The target was a 2Fe-2S ferredoxin-type domain-containing protein from Actinomycetes, and the binder was a nanobody (VHH).

Target sequence: MPRFRLRRPEPAPAASSEGRFEVELRRSGRTVAVPPGVTVLDAIRARGVEIESMCRSGICGSCQTRVLAGRVEHRDGFLTEEERERFMTPCVSRAPAGERIVLDL

Starting nanobody: QVQLVESGGGLVQAGGSLRLSCAASGSIADFDFMGWYRQAPGKQRELVAAILSNGSTIYADSVKGRFTLSRDNAKNTVYLQMNSLKPEDTAVYYCNVDLDEDYWGQGTQVTVSS

Computed backbone of the complex, before any changes:
């Protein structure tokens, strides 16, 4: 079918789908940077904060952590929509580039 | 303020080795992240290797067993030893250090010929 419309082709994102953001750890009083390619779980553990994680794939919920503020990009296969209003899985989920999220840790 | 200068790139045959260096002009004593990213033409920048604040290391699956990240605090320098190089390792390699701000080098080209 010939297409003569002025619509743009579907974008192939030239921009990274993943970027650096920050995680504030409310009880520890520390803010940790999470660069692209590094999980929230690994970044947090590197600063000495314990988080349980069994599967590290987002399907078991063991890393489930309460979110006090900020926008989360959920990538897990465990939390319900209601749970995602207050929790995230640091092993797989992230935040938008430049965001600061606050975790109850 | 920290400035980073990458060096050590070049042209090498498949199976060969290179060592990349990232020299910092300022103190990098307390960091969240130190590592290397790479970007091939037409591809997104990807993490290659990183050392975290507790000394643990992360490697991309595609480089595990072939690349080794190390640090020389006396020289304020991070190294990436790249062994068993493959043509798919061809890219511009960027050093990154995250302190309170995100610092990047200008990149160094690595070209692996078949």
């Amino acid at each position: 079918m010939p297409r003569f419309r002025l619509r743009r082709p579907e974008p192939a994102p030239a921009a990274s789908s993943e970027g650096r953001f920050e995680v504030e750890l409310r009880r520890s009083g520390r803010t940790v940077a999470v660069p692209p390619g590094v999980t929230v779980l690994d970044a947090i553990r590197a600063r000495g904060v314990e988080i349980e994680s069994m599967c590290r794939s987002g399907i078991c919920g063991s890393c489930q952590t309460r979110v006090l503020a900020g926008r989360v990009e959920h990538r897990d296969g465990f939390l319900t929509e209601e749970e995602r209003e207050r929790f995230m899985t640091p092993c797989v989920s992230r935040a938008p580039a430049g965001e600061r999220i606050v975790l109850d840790l | 303020q920290v400035q980073l200068v990458e060096s050590g790139g070049g042209l090498v045959q498949a199976g060969g080795s290179l060592r990349l260096s990232c020299a910092a002009s300022g103190s990098i004593a307390d960091f969240d992240f130190m590592g290397w990213y790479r970007q091939a033409p037409g591809k997104q920048r990807e993490l290659v290797a990183a050392i975290l604040s507790n000394g643990s290391t992360i490697y991309a699956d595609s480089v595990k067993g072939r690349f080794t990240l190390s640090r020389d605090n006396a020289k304020n320098t991070v190294y990436l030893q790249m062994n068993s190089l493959k043509p798919e390792d061809t890219a511009v390699y960027y050093c990154n250090v995250d302190l309170d701000e995100d610092y990047w080098g200008q990149g160094t080209q690595v070209t692996v010929s078949s």

Residues are numbered sequentially along each chain, not by an antibody scheme. The starting site on the target comprised a loop from Pro35 to Val38, a helix bearing Asp42, Ala46 and Arg47, and Arg20 in another loop. All structures and binding effects described here were computed, and none was measured. Each trial was built on, and compared with, the best design so far, termed the current lead.

## Trial 1

Substituting serine 53 to proline and serine 56 to leucine in CDR2, with leucine 99 to valine in CDR3, was predicted to be advantageous. Pro53 gave up the serine's hydrogen bond to the backbone of target Ala46 but still rested against Arg47. Leu56 reached target Asp42, with which the shorter serine had no stable contact, while position 99 remained unengaged. Added packing along the helix may have outweighed the lost bond, although no substitution was isolated. The variant became the current lead.

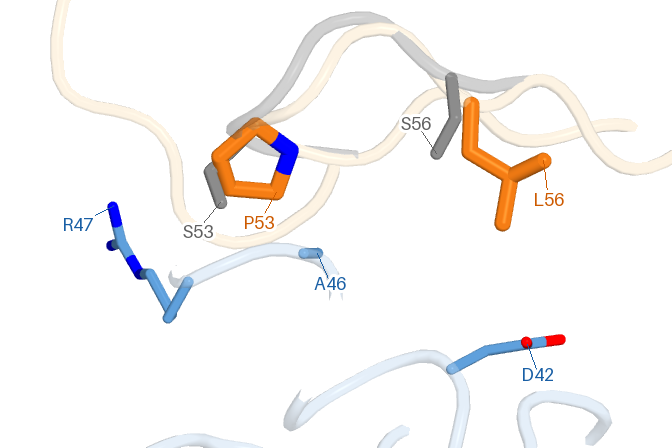
Serine 53 to proline and serine 56 to leucine near target Asp42, Ala46 and Arg47, with old side chains gray, new ones orange and target residues blue. These views use one predicted model apiece and draw its polar contacts as dashes; some don't hold up in repeat predictions, and the text doesn't count them.

## Trial 2

A variant combining phenylalanine 33 to methionine (CDR1) and aspartate 98 to histidine (CDR3) ranked far lower. Phe33 had lain against target Pro35 and Val38, and Asp98 had formed a salt bridge with target Arg20. Without the ring and the negative charge, no reliable binding mode emerged, and either loss could have been responsible.

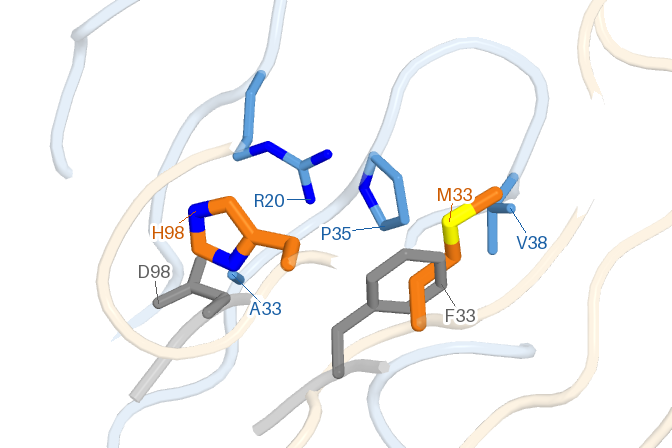
Phenylalanine 33 to methionine and aspartate 98 to histidine, with target Arg20, Pro35 and Val38.

## Trial 3

Aspartate 32 to glutamate and phenylalanine 33 to isoleucine in CDR1, with isoleucine 58 to leucine in CDR2, were together predicted to be severely damaging. Asp32 had paired with target Arg47, and the other two had contacted target Val38. The variant could not be placed with confidence. Charge and hydrophobicity were conserved, suggesting that side-chain shape mattered.

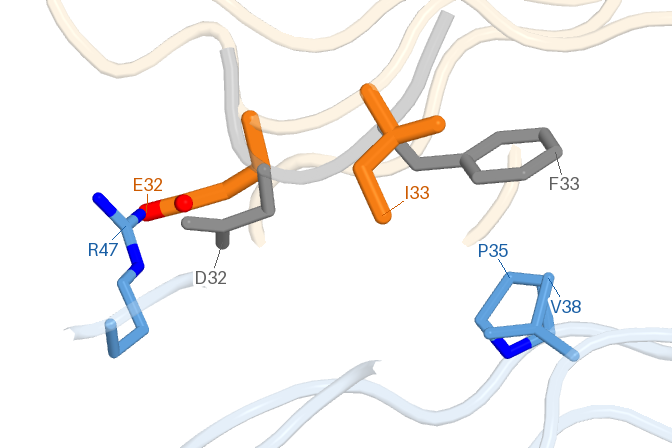
Aspartate 32 to glutamate and phenylalanine 33 to isoleucine, overlaid on the earlier pose near target Pro35, Val38 and Arg47.

## Trial 4

On its own, aspartate 98 to glutamine ranked far lower. The neutral amide could not reproduce the salt bridge to target Arg20, and the pose became uncertain. This implicated the CDR3 charge pair as an anchor.

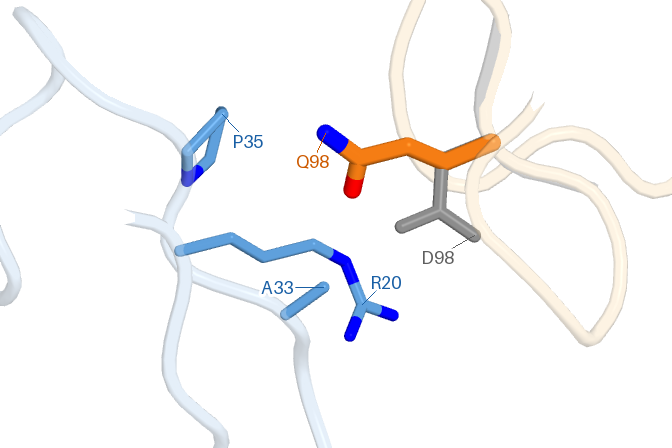
Aspartate 98 to glutamine, overlaid on the earlier pose near target Arg20, Ala33 and Pro35.

## Trial 5

Aspartate 32 to tyrosine, phenylalanine 33 to threonine and aspartate 102 to tyrosine gave a much lower ranking. The CDR1 substitutions removed the acid facing target Arg47 and the ring against Pro35 and Val38, while CDR3 gained bulk where Asp102 had touched Arg20. No dependable complex was modelled, and the effects could not be separated.

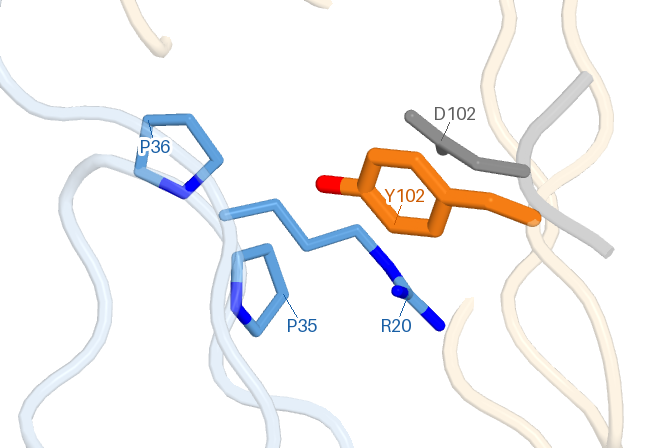
Aspartate 102 to tyrosine, with target Arg20, Pro35 and Pro36.

## Trial 6

The combination of leucine 52 to valine, proline 53 to glutamine and aspartate 98 to glutamine was predicted to be highly damaging. In CDR2, Leu52 had covered target Asp42 and Ala46, and Pro53 had met Arg47. The variant's placement was unresolved, but Gln98 alone had done the same, so little was learned about CDR2.

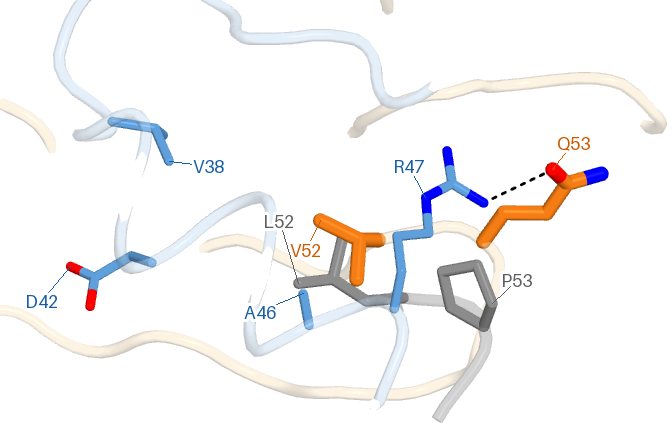
Leucine 52 to valine and proline 53 to glutamine, with target Asp42, Ala46 and Arg47.

## Trial 7

With aspartate 98 to arginine, the design ranked far below the current lead. A positive side chain replaced the salt-bridge partner of target Arg20, and no credible pose remained. Repulsion may have contributed, although the glutamine result suggested that losing the aspartate was enough.

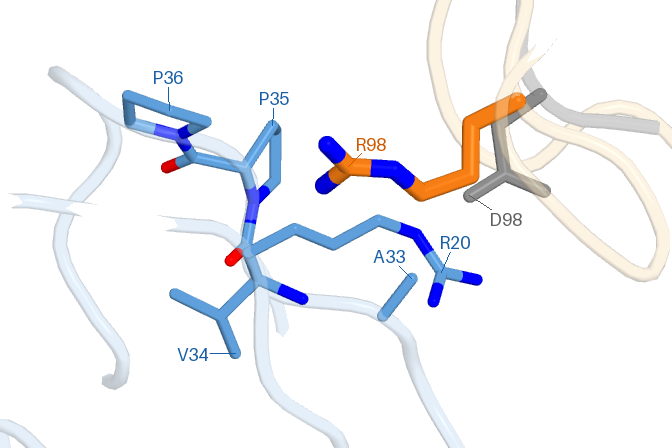
Aspartate 98 to arginine, overlaid on the earlier pose near target Arg20, Ala33 and Pro35.

## Trial 8

Phenylalanine 33 to valine, paired with aspartate 98 to asparagine, also ranked far lower. Valine offered less surface to target Pro35 and Val38, and asparagine kept the aspartate's size without its charge for Arg20. The binding mode was uncertain, consistent with a need for that charge, though the valine confounded the comparison.

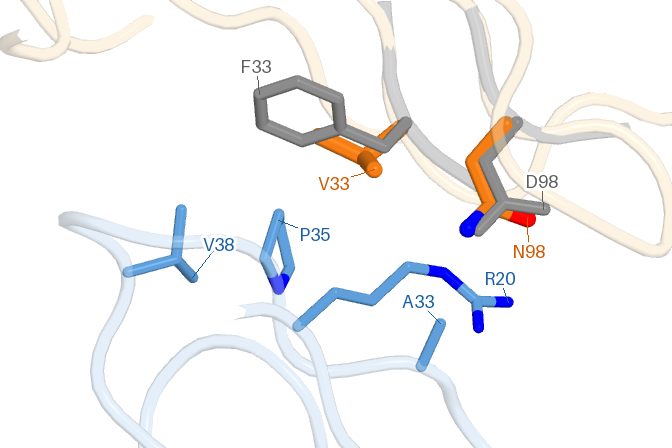
Phenylalanine 33 to valine and aspartate 98 to asparagine, overlaid on the earlier pose near target Arg20, Pro35 and Val38.

## Trial 9

Leucine 52 to valine, isoleucine 58 to asparagine and aspartate 98 to phenylalanine were jointly predicted to be very damaging. They shortened the side chain against target Asp42 and Ala46, made the one against Val38 polar, and removed the acid opposite Arg20. The last change could by itself have explained the absence of a trustworthy pose.

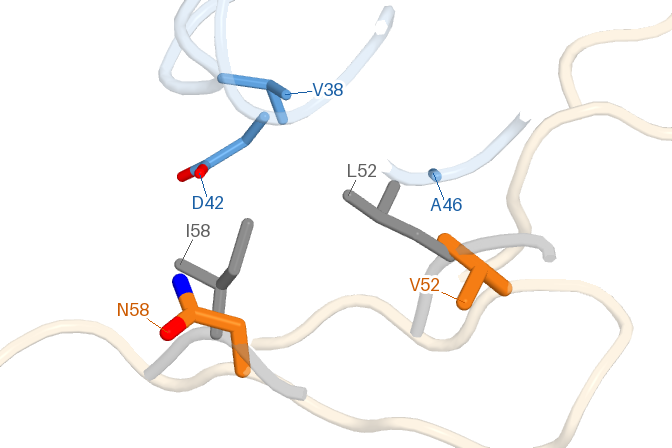
Leucine 52 to valine and isoleucine 58 to asparagine, overlaid on the earlier pose near target Val38, Asp42 and Ala46.

## Trial 10

Combining phenylalanine 33 to isoleucine with aspartate 98 to glycine lowered the ranking sharply. The aromatic contact with target Pro35 and Val38 and the carboxylate for Arg20 were both removed, and the complex could not be modelled reliably. A small residue at position 98 thus fared no better than large ones, at least alongside Ile33.

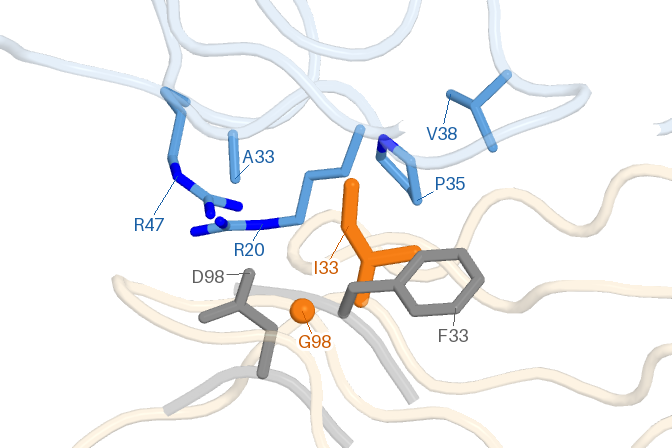
Phenylalanine 33 to isoleucine and aspartate 98 to glycine, with target Arg20, Pro35 and Val38.

## Trial 11

A design carrying aspartate 32 to tyrosine, proline 53 to serine and asparagine 54 to aspartate ranked far lower. The original residues had all engaged the target helix, Asp32 and Pro53 at Arg47 and Asn54 at Ala46. The new arrangement was ill defined. Because serine 53 had been compatible with the starting pose, the lost salt bridge or the new CDR2 charge seemed likelier causes.

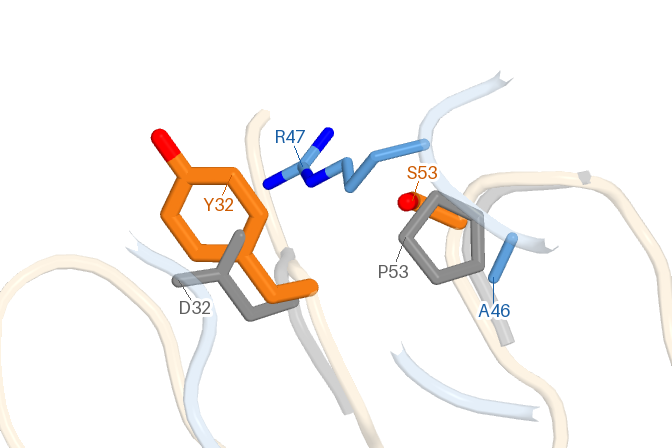
Aspartate 32 to tyrosine and proline 53 to serine, overlaid on the earlier pose near target Ala46 and Arg47.

## Trial 12

Aspartate 30 to glutamate (CDR1) with aspartate 102 to lysine (CDR3) was predicted to be strongly damaging. Asp30 had only grazed target Arg47, whereas Asp102 had lain against Arg20. No convincing pose was found, possibly because lysine brought positive charge close to that arginine.

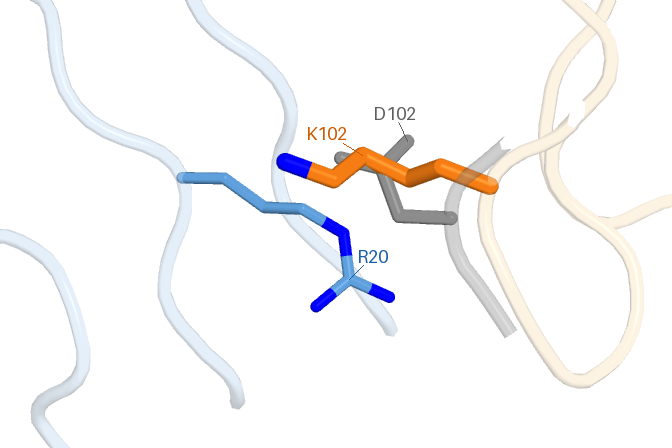
Aspartate 102 to lysine, with target Arg20.

## Trial 13

Aspartate 30 to threonine together with proline 53 to glutamate ranked lower. Thr30 lost the aspartate's marginal contact with target Arg47, while Glu53 replaced the proline's packing with a salt bridge to the same arginine. The new charge pair evidently did not compensate for losing the acid at 30, the rigid proline, or both.

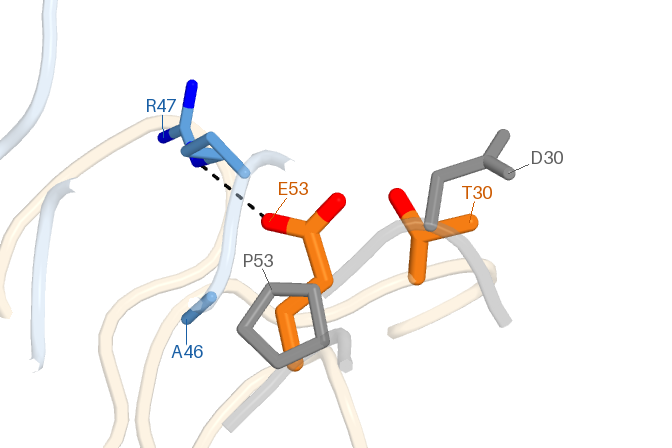
Aspartate 30 to threonine and proline 53 to glutamate, with target Ala46 and Arg47.

## Trial 14

Aspartate 32 to glutamate alone was predicted to be tolerated, leaving the ranking about level. The longer acid kept the salt bridge to target Arg47, so charge appeared more important than length here. The substitution was not retained.

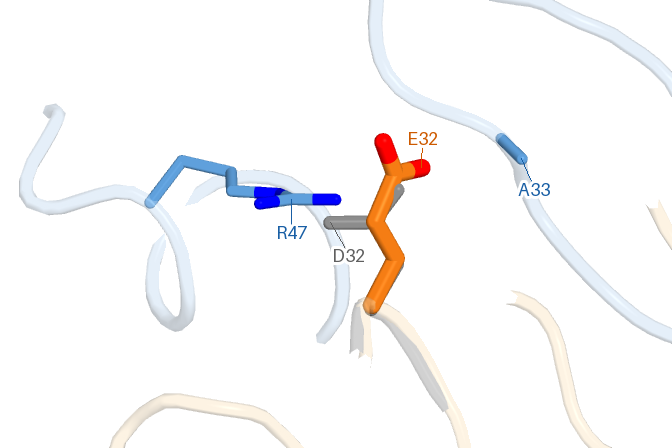
Aspartate 32 to glutamate, with the old binder overlaid on the new pose near target Ala33 and Arg47.

## Trial 15

Introducing aspartate 32 to leucine and asparagine 54 to tyrosine sent the design far lower in rank. Leucine could not form the salt bridge to target Arg47, and tyrosine added bulk where Asn54 had met Ala46. As in the other variants lacking an acid at position 32, the pose was unreliable, although the tyrosine may have shared responsibility.

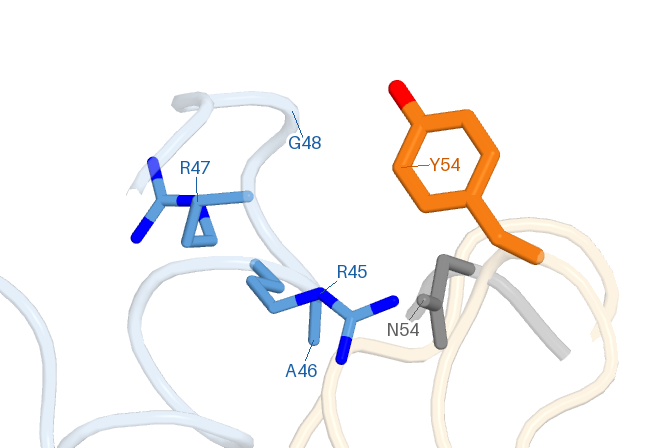
Asparagine 54 to tyrosine, with target Arg45, Ala46 and Arg47.

## Trial 16

Phenylalanine 31 to valine (CDR1) with isoleucine 58 to leucine (CDR2) ranked about the same as the current lead. The pose shifted and position 31 lost its faint contact with target Arg47, but Leu58 still packed against Val38. Neither substitution was kept. With trial 14, this pointed to Ile33 as the likely liability in trial 3.

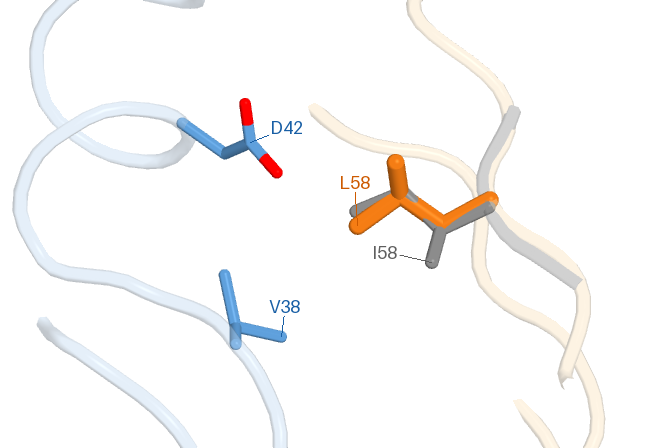
Isoleucine 58 to leucine, with the old binder overlaid on the new pose near target Val38 and Asp42.

## Trial 17

The single substitution asparagine 54 to threonine was predicted to be damaging. Both residues touched target Ala46, so the contacts did not explain the decline. The branched threonine may have suited the CDR2 turn less well.

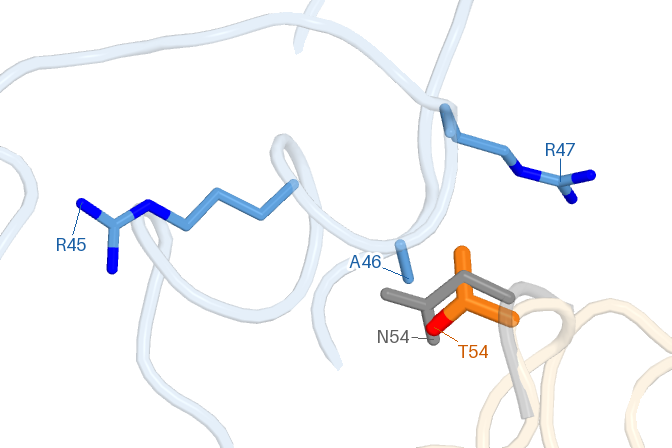
Asparagine 54 to threonine, with target Arg45, Ala46 and Arg47.

## Trial 18

Aspartate 102 to serine ranked higher and became the current lead. Serine only brushed target Arg20, against which the aspartate had packed, and the gains appeared in CDR1. Binder Asp30 formed a salt bridge and a backbone hydrogen bond with target Arg47, and binder Asp32 hydrogen-bonded to the backbone of target Ala33. The smaller, neutral side chain may have let the nanobody settle more favorably.

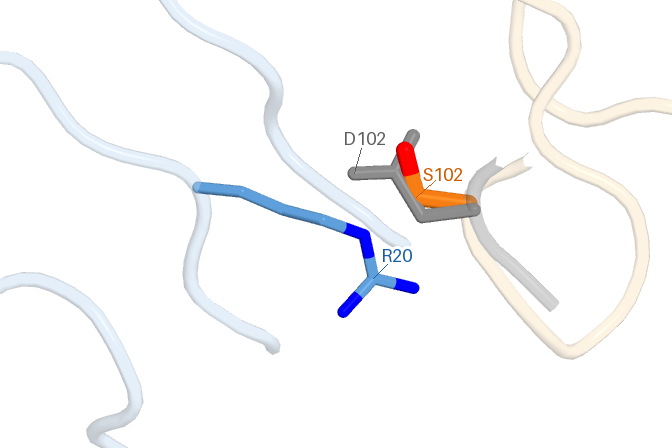
Aspartate 102 to serine, with target Arg20.

## Trial 19

Phenylalanine 33 to tyrosine (CDR1) with aspartate 100 to glycine (CDR3) was predicted to be advantageous, and both were retained. Tyr33 kept an aromatic ring against target Pro35 while trading contact with Val38 for target Ala33. Asp100 had made no lasting contact, whereas the backbone of Gly100 hydrogen-bonded to target Arg20, perhaps aided by glycine's flexibility. Neither substitution was tested alone.

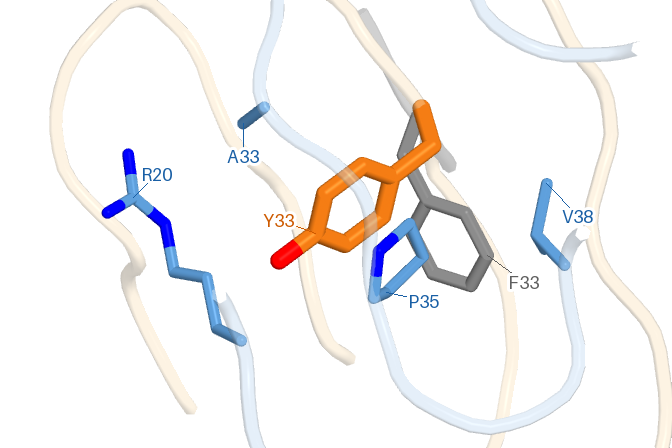
Phenylalanine 33 to tyrosine, with target Ala33, Pro35 and Val38.

## Final design

The best design overall, from trial 19, carried Tyr33, Pro53, Leu56, Val99, Gly100 and Ser102. It ranked far higher than the start, and its interface was predicted with confidence.

Final nanobody: QVQLVESGGGLVQAGGSLRLSCAASGSIADFDYMGWYRQAPGKQRELVAAILPNGLTIYADSVKGRFTLSRDNAKNTVYLQMNSLKPEDTAVYYCNVDVGESYWGQGTQVTVSS

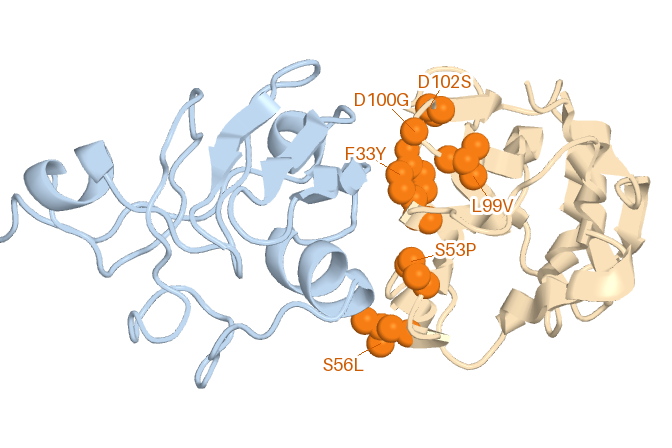
The final complex, with the target pale blue, the binder pale orange and side chains differing from the start as orange spheres.

The predictions favored acidic side chains facing the target's arginines. Binder Asp98 paired with Arg20, and every variant replacing it ranked far lower. Binder position 32 accepted aspartate or glutamate opposite Arg47, and binder Asp30 ultimately bridged to both target Arg30 and Arg47.

Nonpolar packing complemented these charges. An aromatic residue at binder position 33 was favored against target Pro35, although its replacements were never tested singly. Binder Leu52, Pro53, Asn54 and Leu56 covered the helix, and isoleucine or leucine at 58 met target Val38. Framework Tyr37, Gln44 and Leu47, never varied, contacted target Pro36, Glu18 and Gly37, respectively. Near target Arg20, the favored design had small, neutral residues at binder positions 100 and 102.

The predictions argued against replacing Asp98 or placing threonine at 54 and, less directly, against uncharged residues at 32, non-aromatic residues at 33, and lysine or tyrosine at 102.